Mutating a nanobody against a Mesorhabditis TRAPP subunit 2-like protein

The target was trafficking protein particle complex subunit 2-like protein from Mesorhabditis, possibly a single domain of it: MINPGNGALCISIVGKENARLWSGLSDDASRVVCEVELFAHVSLDIVDERATKATENYLGQVYSDHLYKCFAYVSSTGVKFVLVTDSKSQGLRDSEMRAIFKKLHHAYCNAISNPFYVVGQPIKSKHLTEAAKQIFAQ

The starting nanobody was: QVQLVESGGGLVQAGGSLRLSCAASGFTSRPYLMAWYRQAPGKEREWVAAILVRRDETKYADSVKGRFTISRDNAKNTVYLQMNSLKPEDTAVYYCYVVRDGGYWGQGTQVTVSA

Predicted starting complex, target first:
């Protein structure tokens, strides 16, 4: 098993009513995709609860178990970004995690700036795919 | 104090059925997830079935689809696993797992399926 340095396994971007806008899996996650996706679903429910009381967009680590951790960011427009990592990897510093979400949010904003994009539809974006690849490689 | 108490395990012949129960108590609010995992000797613990409580949605591992059914009793925070058409490879310790403010594991109940 090839283990990326930051342990990133899954990135999900979801919109209103948890509409799946974009997702990406690392190579390491492909062997445990069902488990990682289940963990992400639970994490999104926790994000919904935490976001109602949040004072900033970055929520930090919202949930973890013995295998995975979930970090989250909710944009001002209510779009949810989650990153699932391996629990065993060394944790990223707060500043590094914030930079990851800033990169993802920027790529997301670029992707939806297309005048033919319909809000709420799945996103097809080379920028998001490349940003996710860079995050998984770190 | 959070408590998870599994019951219903035992010895059964291949093709038979068992129903596992997990009574969950001590939670201050509704869980997000109620699930079953299992661990066979010499193997890693693996997910079997789950209810996403807020969505009232069930999910199953491919190896048990069509044979196992997860359900819950809304009034008692109890989750069940109905296991039908049991196979020797289903032999394992089955663990209840519940998520609210953290993840909680039961002590497990042994299921043994003889050929």
């Amino acid at each position: 098993m090839i283990n990326p340095g930051n342990g990133a396994l899954c990135i999900s971007i979801v919109g209103k009513e948890n509409a799946r806008l974009w997702s990406g899996l690392s190579d390491d996650a492909s062997r445990v995709v069902c488990e990682v996706e289940l963990f992400a679903h639970v994490s999104l429910d926790i994000v919904d609860e935490r976001a109602t009381k949040a004072t900033e967009n970055y929520l930090g680590q919202v949930y973890s178990d013995h295998l995975y951790k979930c970090f989250a960011y909710v944009s001002s427009t209510g779009v949810k970004f989650v990153l699932v990592t391996d629990s065993k990897s060394q944790g990223l510093r707060d500043s590094e995690m914030r930079a990851i979400f800033k990169k993802l949010h920027h790529a997301y904003c670029n992707a939806i700036s297309n005048p033919f994009y319909v809000v709420g539809q799945p996103i097809k974006s080379k920028h998001l795919t490349e940003a996710a690849k860079q995050i998984f490689a770190q | 104090q959070v408590q998870l108490v599994e019951s219903g395990g035992g010895l059964v012949q291949a093709g038979g059925s068992l129903r596992l129960s997990c009574a969950a108590s001590g939670f201050t609010s509704r869980p997000y997830l109620m699930a079953w995992y299992r661990q066979a000797p010499g193997k890693e613990r693996e997910w079997v079935a789950a209810i996403l409580v807020r969505r009232d949605e069930t999910k199953y591992a491919d190896s048990v689809k069509g044979r196992f059914t997860i359900s819950r009793d809304n009034a008692k925070n109890t989750v069940y696993l109905q296991m039908n058409s049991l196979k020797p490879e289903d032999t394992a310790v089955y663990y209840c797992y519940v998520v609210r403010d953290g993840g909680y594991w039961g002590q497990g109940t042994q299921v043994t399926v003889s050929a």

The site centred on a helical stretch of the target, with hydrophobic Leu38, Phe39, Val42 and Ile46 alongside His41 and acidic Asp45 and Glu49. Next to it lay Tyr63, on a strand, and a loop carrying Asp65, His66 and Leu67. All structures and binding effects here were computed, not measured, and may be mistaken. Numbering runs sequentially along each chain rather than by an antibody scheme.

Each round mutated the reference, meaning the best design up to then, and was compared with it. Mutated residues always belong to the nanobody, and the partners they touched to the target.

Round 1 made Arg30→Pro/Val99→Ala/Arg100→Gly. Arg30 in CDR1 had no steady partner, while in CDR3 Val99 packed against Tyr63 and Arg100 formed a salt bridge with Glu49. Predicted binding was greatly reduced, and no reliable pose emerged. Lost packing, lost charge and altered loop flexibility could each have contributed.

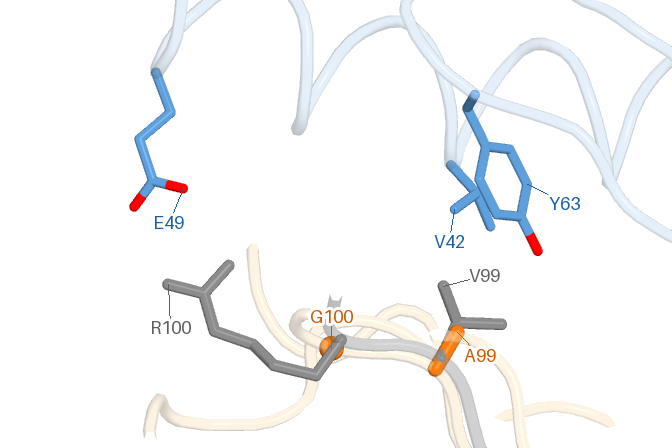
Val99→Ala/Arg100→Gly laid onto the earlier pose, with old side chains gray, new ones orange and target Val42, Glu49 and Tyr63 blue. In every panel, a dashed line is a polar contact in that particular model; the text follows the consensus of the predictions, so the two can differ.

Round 2 tried Arg55→Ile in CDR2, where the arginine paired with Asp45. The variant was a much poorer predicted binder and could not be placed with confidence. Isoleucine, short and branched near the backbone, probably gave up the salt bridge without reaching a substitute contact.

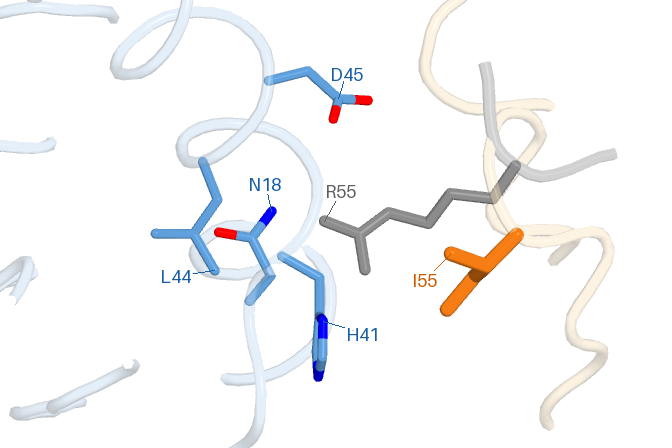
Arg55→Ile near target Asn18, His41, Leu44 and Asp45.

Round 3 combined Ala50→Met/Leu52→Trp/Arg55→Lys, all in CDR2. Ala50 and Leu52 lay against Leu38, Leu52 also met His41, and Arg55 paired with Asp45. This design came out far behind in the prediction, with its placement uncertain. Two larger side chains may have crowded the helix, though the lysine could also have mattered.

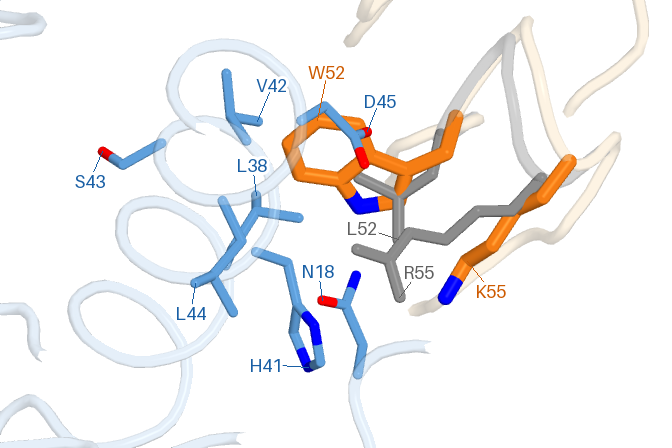
Leu52→Trp/Arg55→Lys laid onto the earlier pose, beside target Leu38, His41, Val42 and Asp45.

In round 4 the mutations were Leu52→Phe/Asp56→Gly/Val99→Phe. Leu52 touched Leu38 and His41, Asp56 had no lasting contact, and Val99 touched Tyr63. Predicted binding was essentially unchanged, so the reference stayed. Phe52 added Val42 to its partners, Phe99 added Ile46, and the nanobody's Glu57 gained a hydrogen bond to His41. The contacts did not explain why these additions brought no benefit.

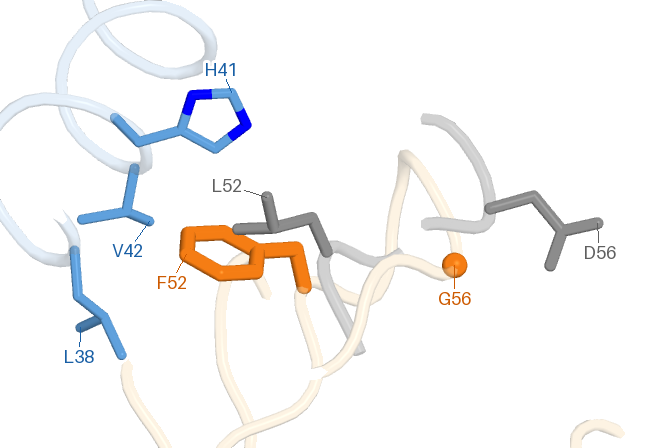
Leu52→Phe/Asp56→Gly with target Leu38, His41 and Val42.

Round 5 tested Ala50→Tyr, replacing a methyl group that rested on Leu38. The predicted effect was strongly negative, and no dependable complex was found. A site where alanine already reached the target probably had no room for an aromatic ring.

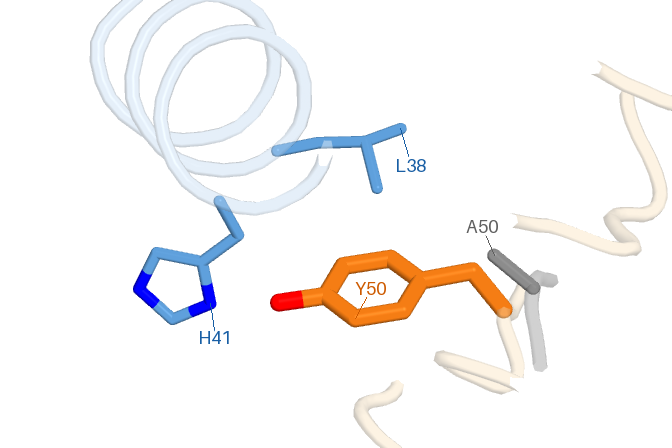
Ala50→Tyr with target Leu38 and His41.

Round 6 made Val99→Leu at the CDR3 contact with Tyr63. Predicted binding was improved, and this design became the reference. Leu99 kept Tyr63 and also reached Val42, where the nanobody's Leu52 gained packing and its Leu33 lost it. The extra carbon plausibly helped span the hydrophobic surface between helix and strand in this arrangement.

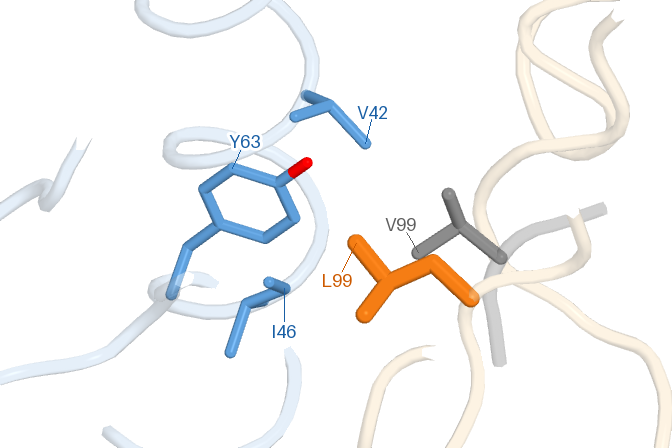
Val99→Leu with target Val42, Ile46 and Tyr63.

Round 7 introduced Leu52→Lys, where the leucine now packed against Leu38, His41 and Val42. The mutation was predicted to impair binding severely, leaving no trustworthy pose. Burying a charge against this largely nonpolar patch was probably costly, despite the acids nearby.

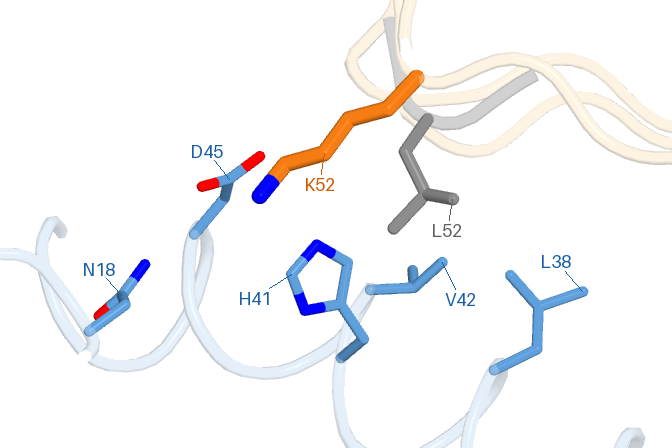
Leu52→Lys among target Leu38, His41, Val42 and Asp45.

Round 8 made Leu52→Phe/Arg54→Leu/Arg55→Thr. Leu52 covered that same patch and both arginines lay against Asp45, with Arg54 salt-bridged to Glu49 and Arg55 to Asp45. The variant fell far behind in the prediction and had no settled placement. Removing both positive charges facing the acidic end of the helix was one likely cost, but could not be separated from the added bulk at position 52.

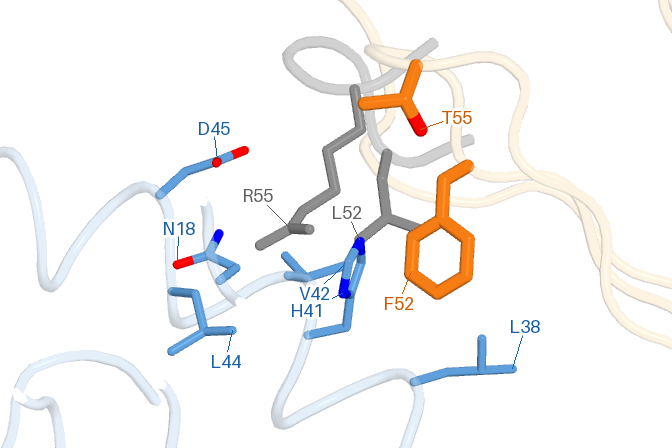
Leu52→Phe/Arg55→Thr near target Leu38, His41, Val42 and Asp45.

Round 9 turned to CDR1 with Tyr32→Leu. The tyrosine packed against Asp45 and Ile46 and hydrogen-bonded to Glu49. Predicted binding was sharply reduced, with no convincing pose. Leucine offered neither a broad ring nor a hydroxyl, which suggested that hydrophobicity alone was insufficient here.

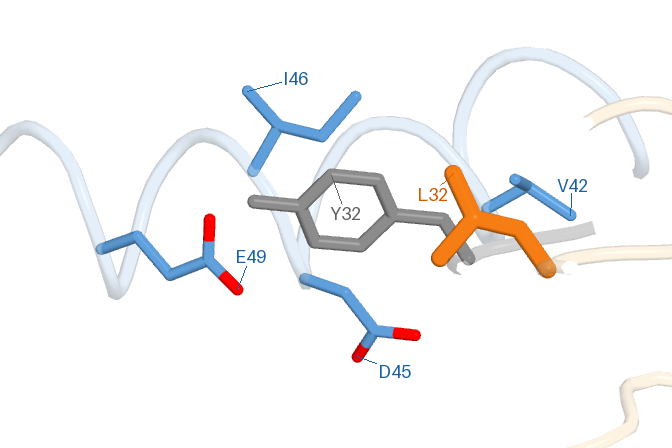
Tyr32→Leu with target Val42, Asp45, Ile46 and Glu49.

Round 10 combined Arg55→Lys/Tyr97→Phe/Leu99→Glu. Arg55 paired with Asp45, Tyr97 in CDR3 hydrogen-bonded to Tyr63, and Leu99 packed against Val42 and Tyr63. The result was a far poorer predicted binder whose position could not be established. Glutamate seemed ill suited to a hydrophobic contact on an acidic face, although the missing hydroxyl and the shorter basic side chain may have shared responsibility.

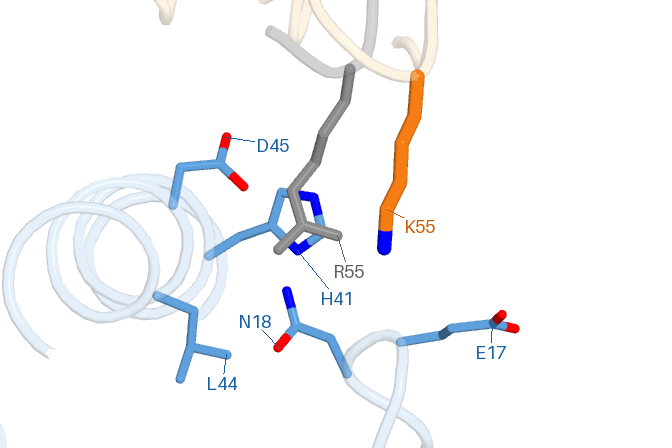
Arg55→Lys near target Glu17, His41, Leu44 and Asp45.

Round 11 made Leu99→Val/Arg100→Ser/Asp101→Arg. Leu99 touched Val42 and Tyr63, while the other two had no steady partners in this reference. The predicted effect was negative. Val99 still met both target residues, and packing on Val42 passed from the nanobody's Leu52 back to its Leu33. Undoing the round 6 mutation may have accounted for the decline, but the charge changes were not tested separately.

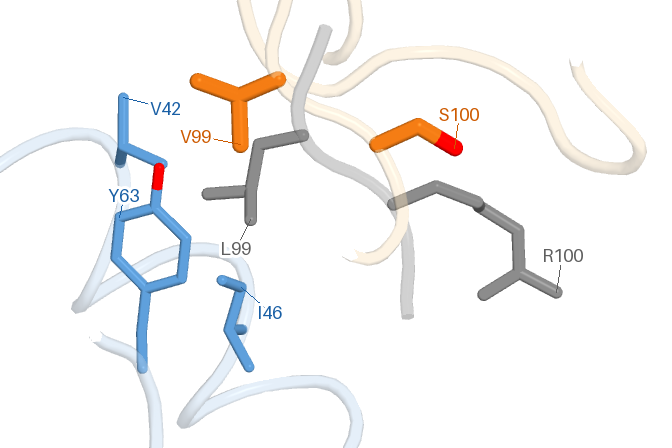
Leu99→Val/Arg100→Ser with target Val42, Ile46 and Tyr63.

Round 12 tried Tyr32→Pro/Leu33→Phe/Arg55→Ile. Tyr32 engaged Asp45, Ile46 and Glu49, Leu33 only grazed Leu38, Phe39 and Val42, and Arg55 paired with Asp45. Predicted binding was heavily reduced, and the pose was unresolved. Replacing Tyr32 and introducing Ile55 had each been damaging alone, so little could be learned about Phe33.

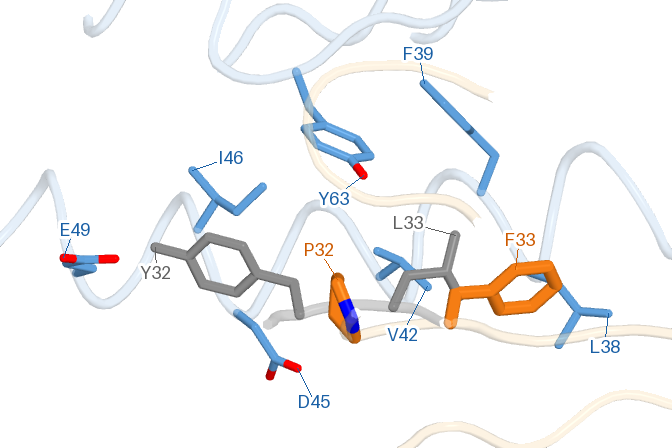
Tyr32→Pro/Leu33→Phe with target Leu38, Phe39, Val42, Asp45, Ile46 and Glu49.

Round 13 made Tyr97→Pro, replacing a hydrogen-bond partner of Tyr63. The variant came out far behind in the prediction, without a credible pose. Proline removed the ring and hydroxyl and may also have distorted the backbone at the base of CDR3.

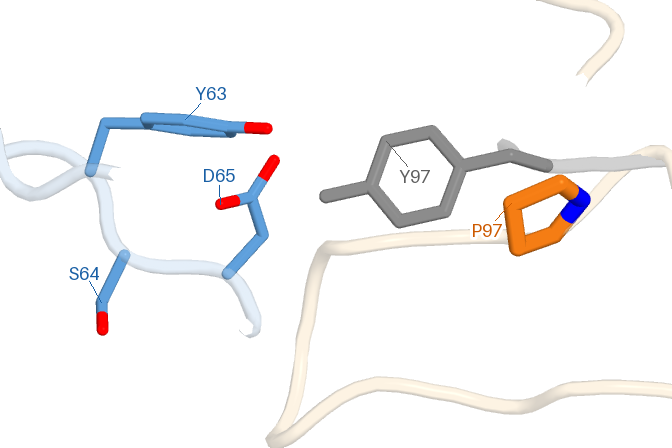
Tyr97→Pro laid onto the earlier pose, beside target Tyr63, Ser64 and Asp65.

Round 14 combined Ala50→Gly/Arg55→Met/Leu99→Val. Ala50 rested on Leu38, Arg55 packed against and paired with Asp45, and Leu99 touched Val42 and Tyr63. Predicted binding was greatly improved, and this became the reference. Gly50 only brushed Leu38, Met55 packed against His41, and Val99 met Phe39 and Tyr63. Elsewhere in the nanobody, Tyr32 and Leu33 gained packing on Val42 and framework Tyr37 reached Leu67, while Leu52 lost Val42 and Arg54 lost its salt bridge to Glu49.

These shifts suggested that the nanobody had reseated. Glycine may have made room at Leu38, and flexible, unbranched methionine may have found a contact that isoleucine could not. Since Val99 restored the starting residue, the gain over the start came from the two CDR2 mutations, singly or together.

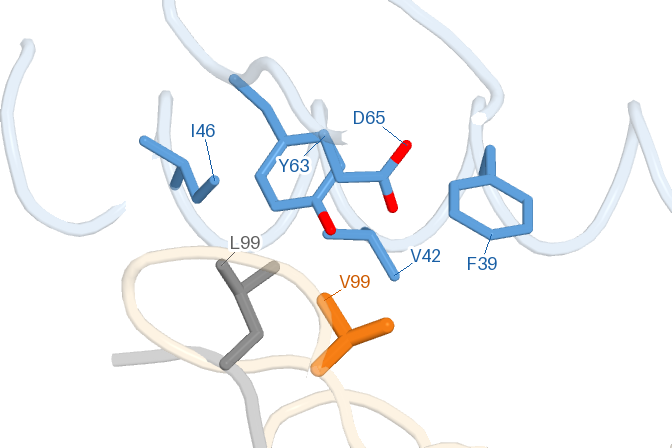
Leu99→Val with target Phe39, Val42, Ile46, Tyr63 and Asp65.

Round 15 made Tyr32→Ser/Leu52→Asn/Asp101→Lys. Tyr32 now lay along Val42, Asp45, Ile46 and Glu49, hydrogen-bonding to the last. Leu52 touched Leu38 and His41, and Asp101 skimmed Tyr63 and Ser64. The combination was predicted to impair binding greatly and yielded no reliable complex. Small polar residues at positions 32 and 52 probably stripped away much of the helix packing, though no mutation was isolated.

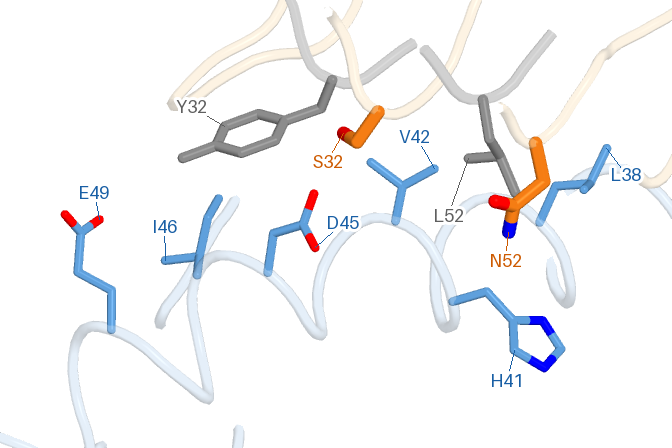
Tyr32→Ser/Leu52→Asn with target Leu38, His41, Val42, Asp45, Ile46 and Glu49.

Round 16 tested Tyr97→Asn. In this reference the tyrosine hydrogen-bonded to Asp65 and packed against Leu67. The variant was a much poorer predicted binder. Asn97 made only glancing contact with Phe39. Although able to form hydrogen bonds, asparagine was apparently too short to reach the target's loop.

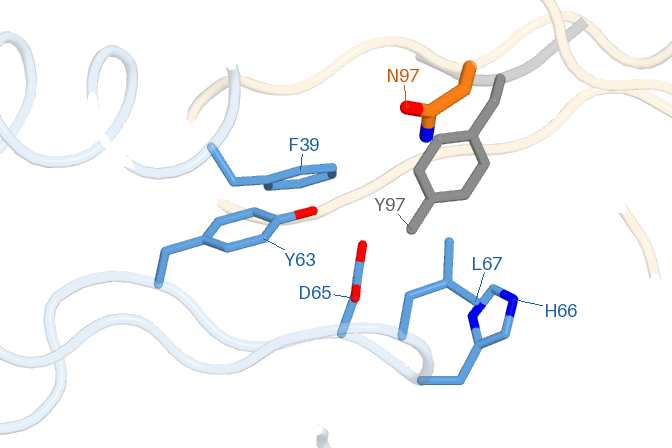
Tyr97→Asn with target Phe39, Tyr63, Asp65, His66 and Leu67.

Round 17 made Leu52→Phe alone, at the contact with Leu38 and His41. The predicted effect was strongly negative, and no clear pose remained. Phenylalanine had been tolerated in round 4, but among different residues at positions 50, 55, 56 and 99. Whether the ring fitted therefore seemed to depend on its surroundings.

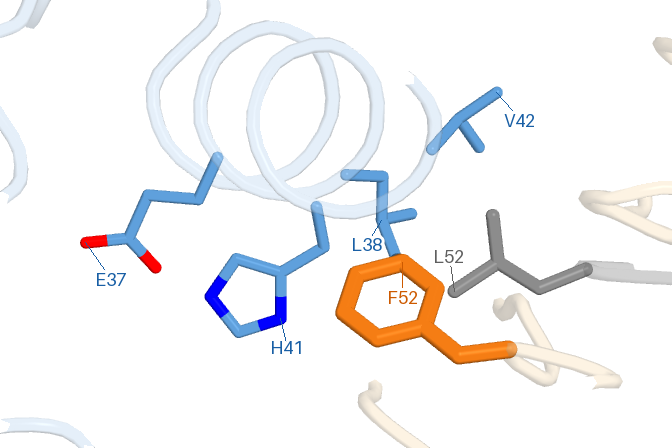
Leu52→Phe with target Glu37, Leu38, His41 and Val42.

The best design overall came from round 14 and differed from the start only by Ala50→Gly/Arg55→Met. It was a far better predicted binder, with a confidently modelled interface, and its sequence was: QVQLVESGGGLVQAGGSLRLSCAASGFTSRPYLMAWYRQAPGKEREWVAGILVRMDETKYADSVKGRFTISRDNAKNTVYLQMNSLKPEDTAVYYCYVVRDGGYWGQGTQVTVSA

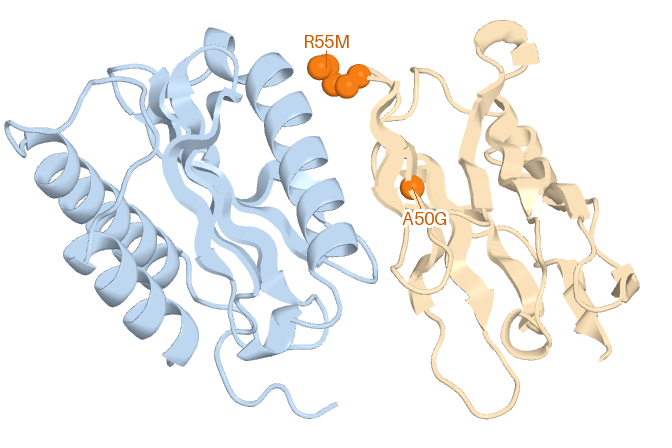
The whole final complex, with the target pale blue, the nanobody pale orange and side chains that differ from the start as orange spheres.

The predictions favored a tyrosine at each end of the site: the nanobody's Tyr32 lying along the helix and hydrogen-bonding to Glu49, and its Tyr97 reaching Asp65 and Leu67. Between them, they favored leucine at position 52 against Leu38 and His41, and a very small residue at position 50, best as glycine paired with Met55 on His41. Position 99 suited an aliphatic side chain against Tyr63. Leucine beat valine there with the original CDR2, but was never tried with Gly50 and Met55.

In the best model, the nanobody's Leu33, Tyr37 and Trp47 covered more of the helix, and Arg54, Lys59 and Arg100 paired with the target's Asp45, Glu37 and Glu49, respectively. None was mutated alone, so the case for hydrophobic packing and a basic rim at these positions rested mainly on contacts. The predictions argued against bulk at position 50, charge at 52, isoleucine at 55 and shortening either Tyr32 or Tyr97, and made an aromatic ring at 52 a risk. They favored close fit to the helix over keeping every salt bridge or simply adding contacts.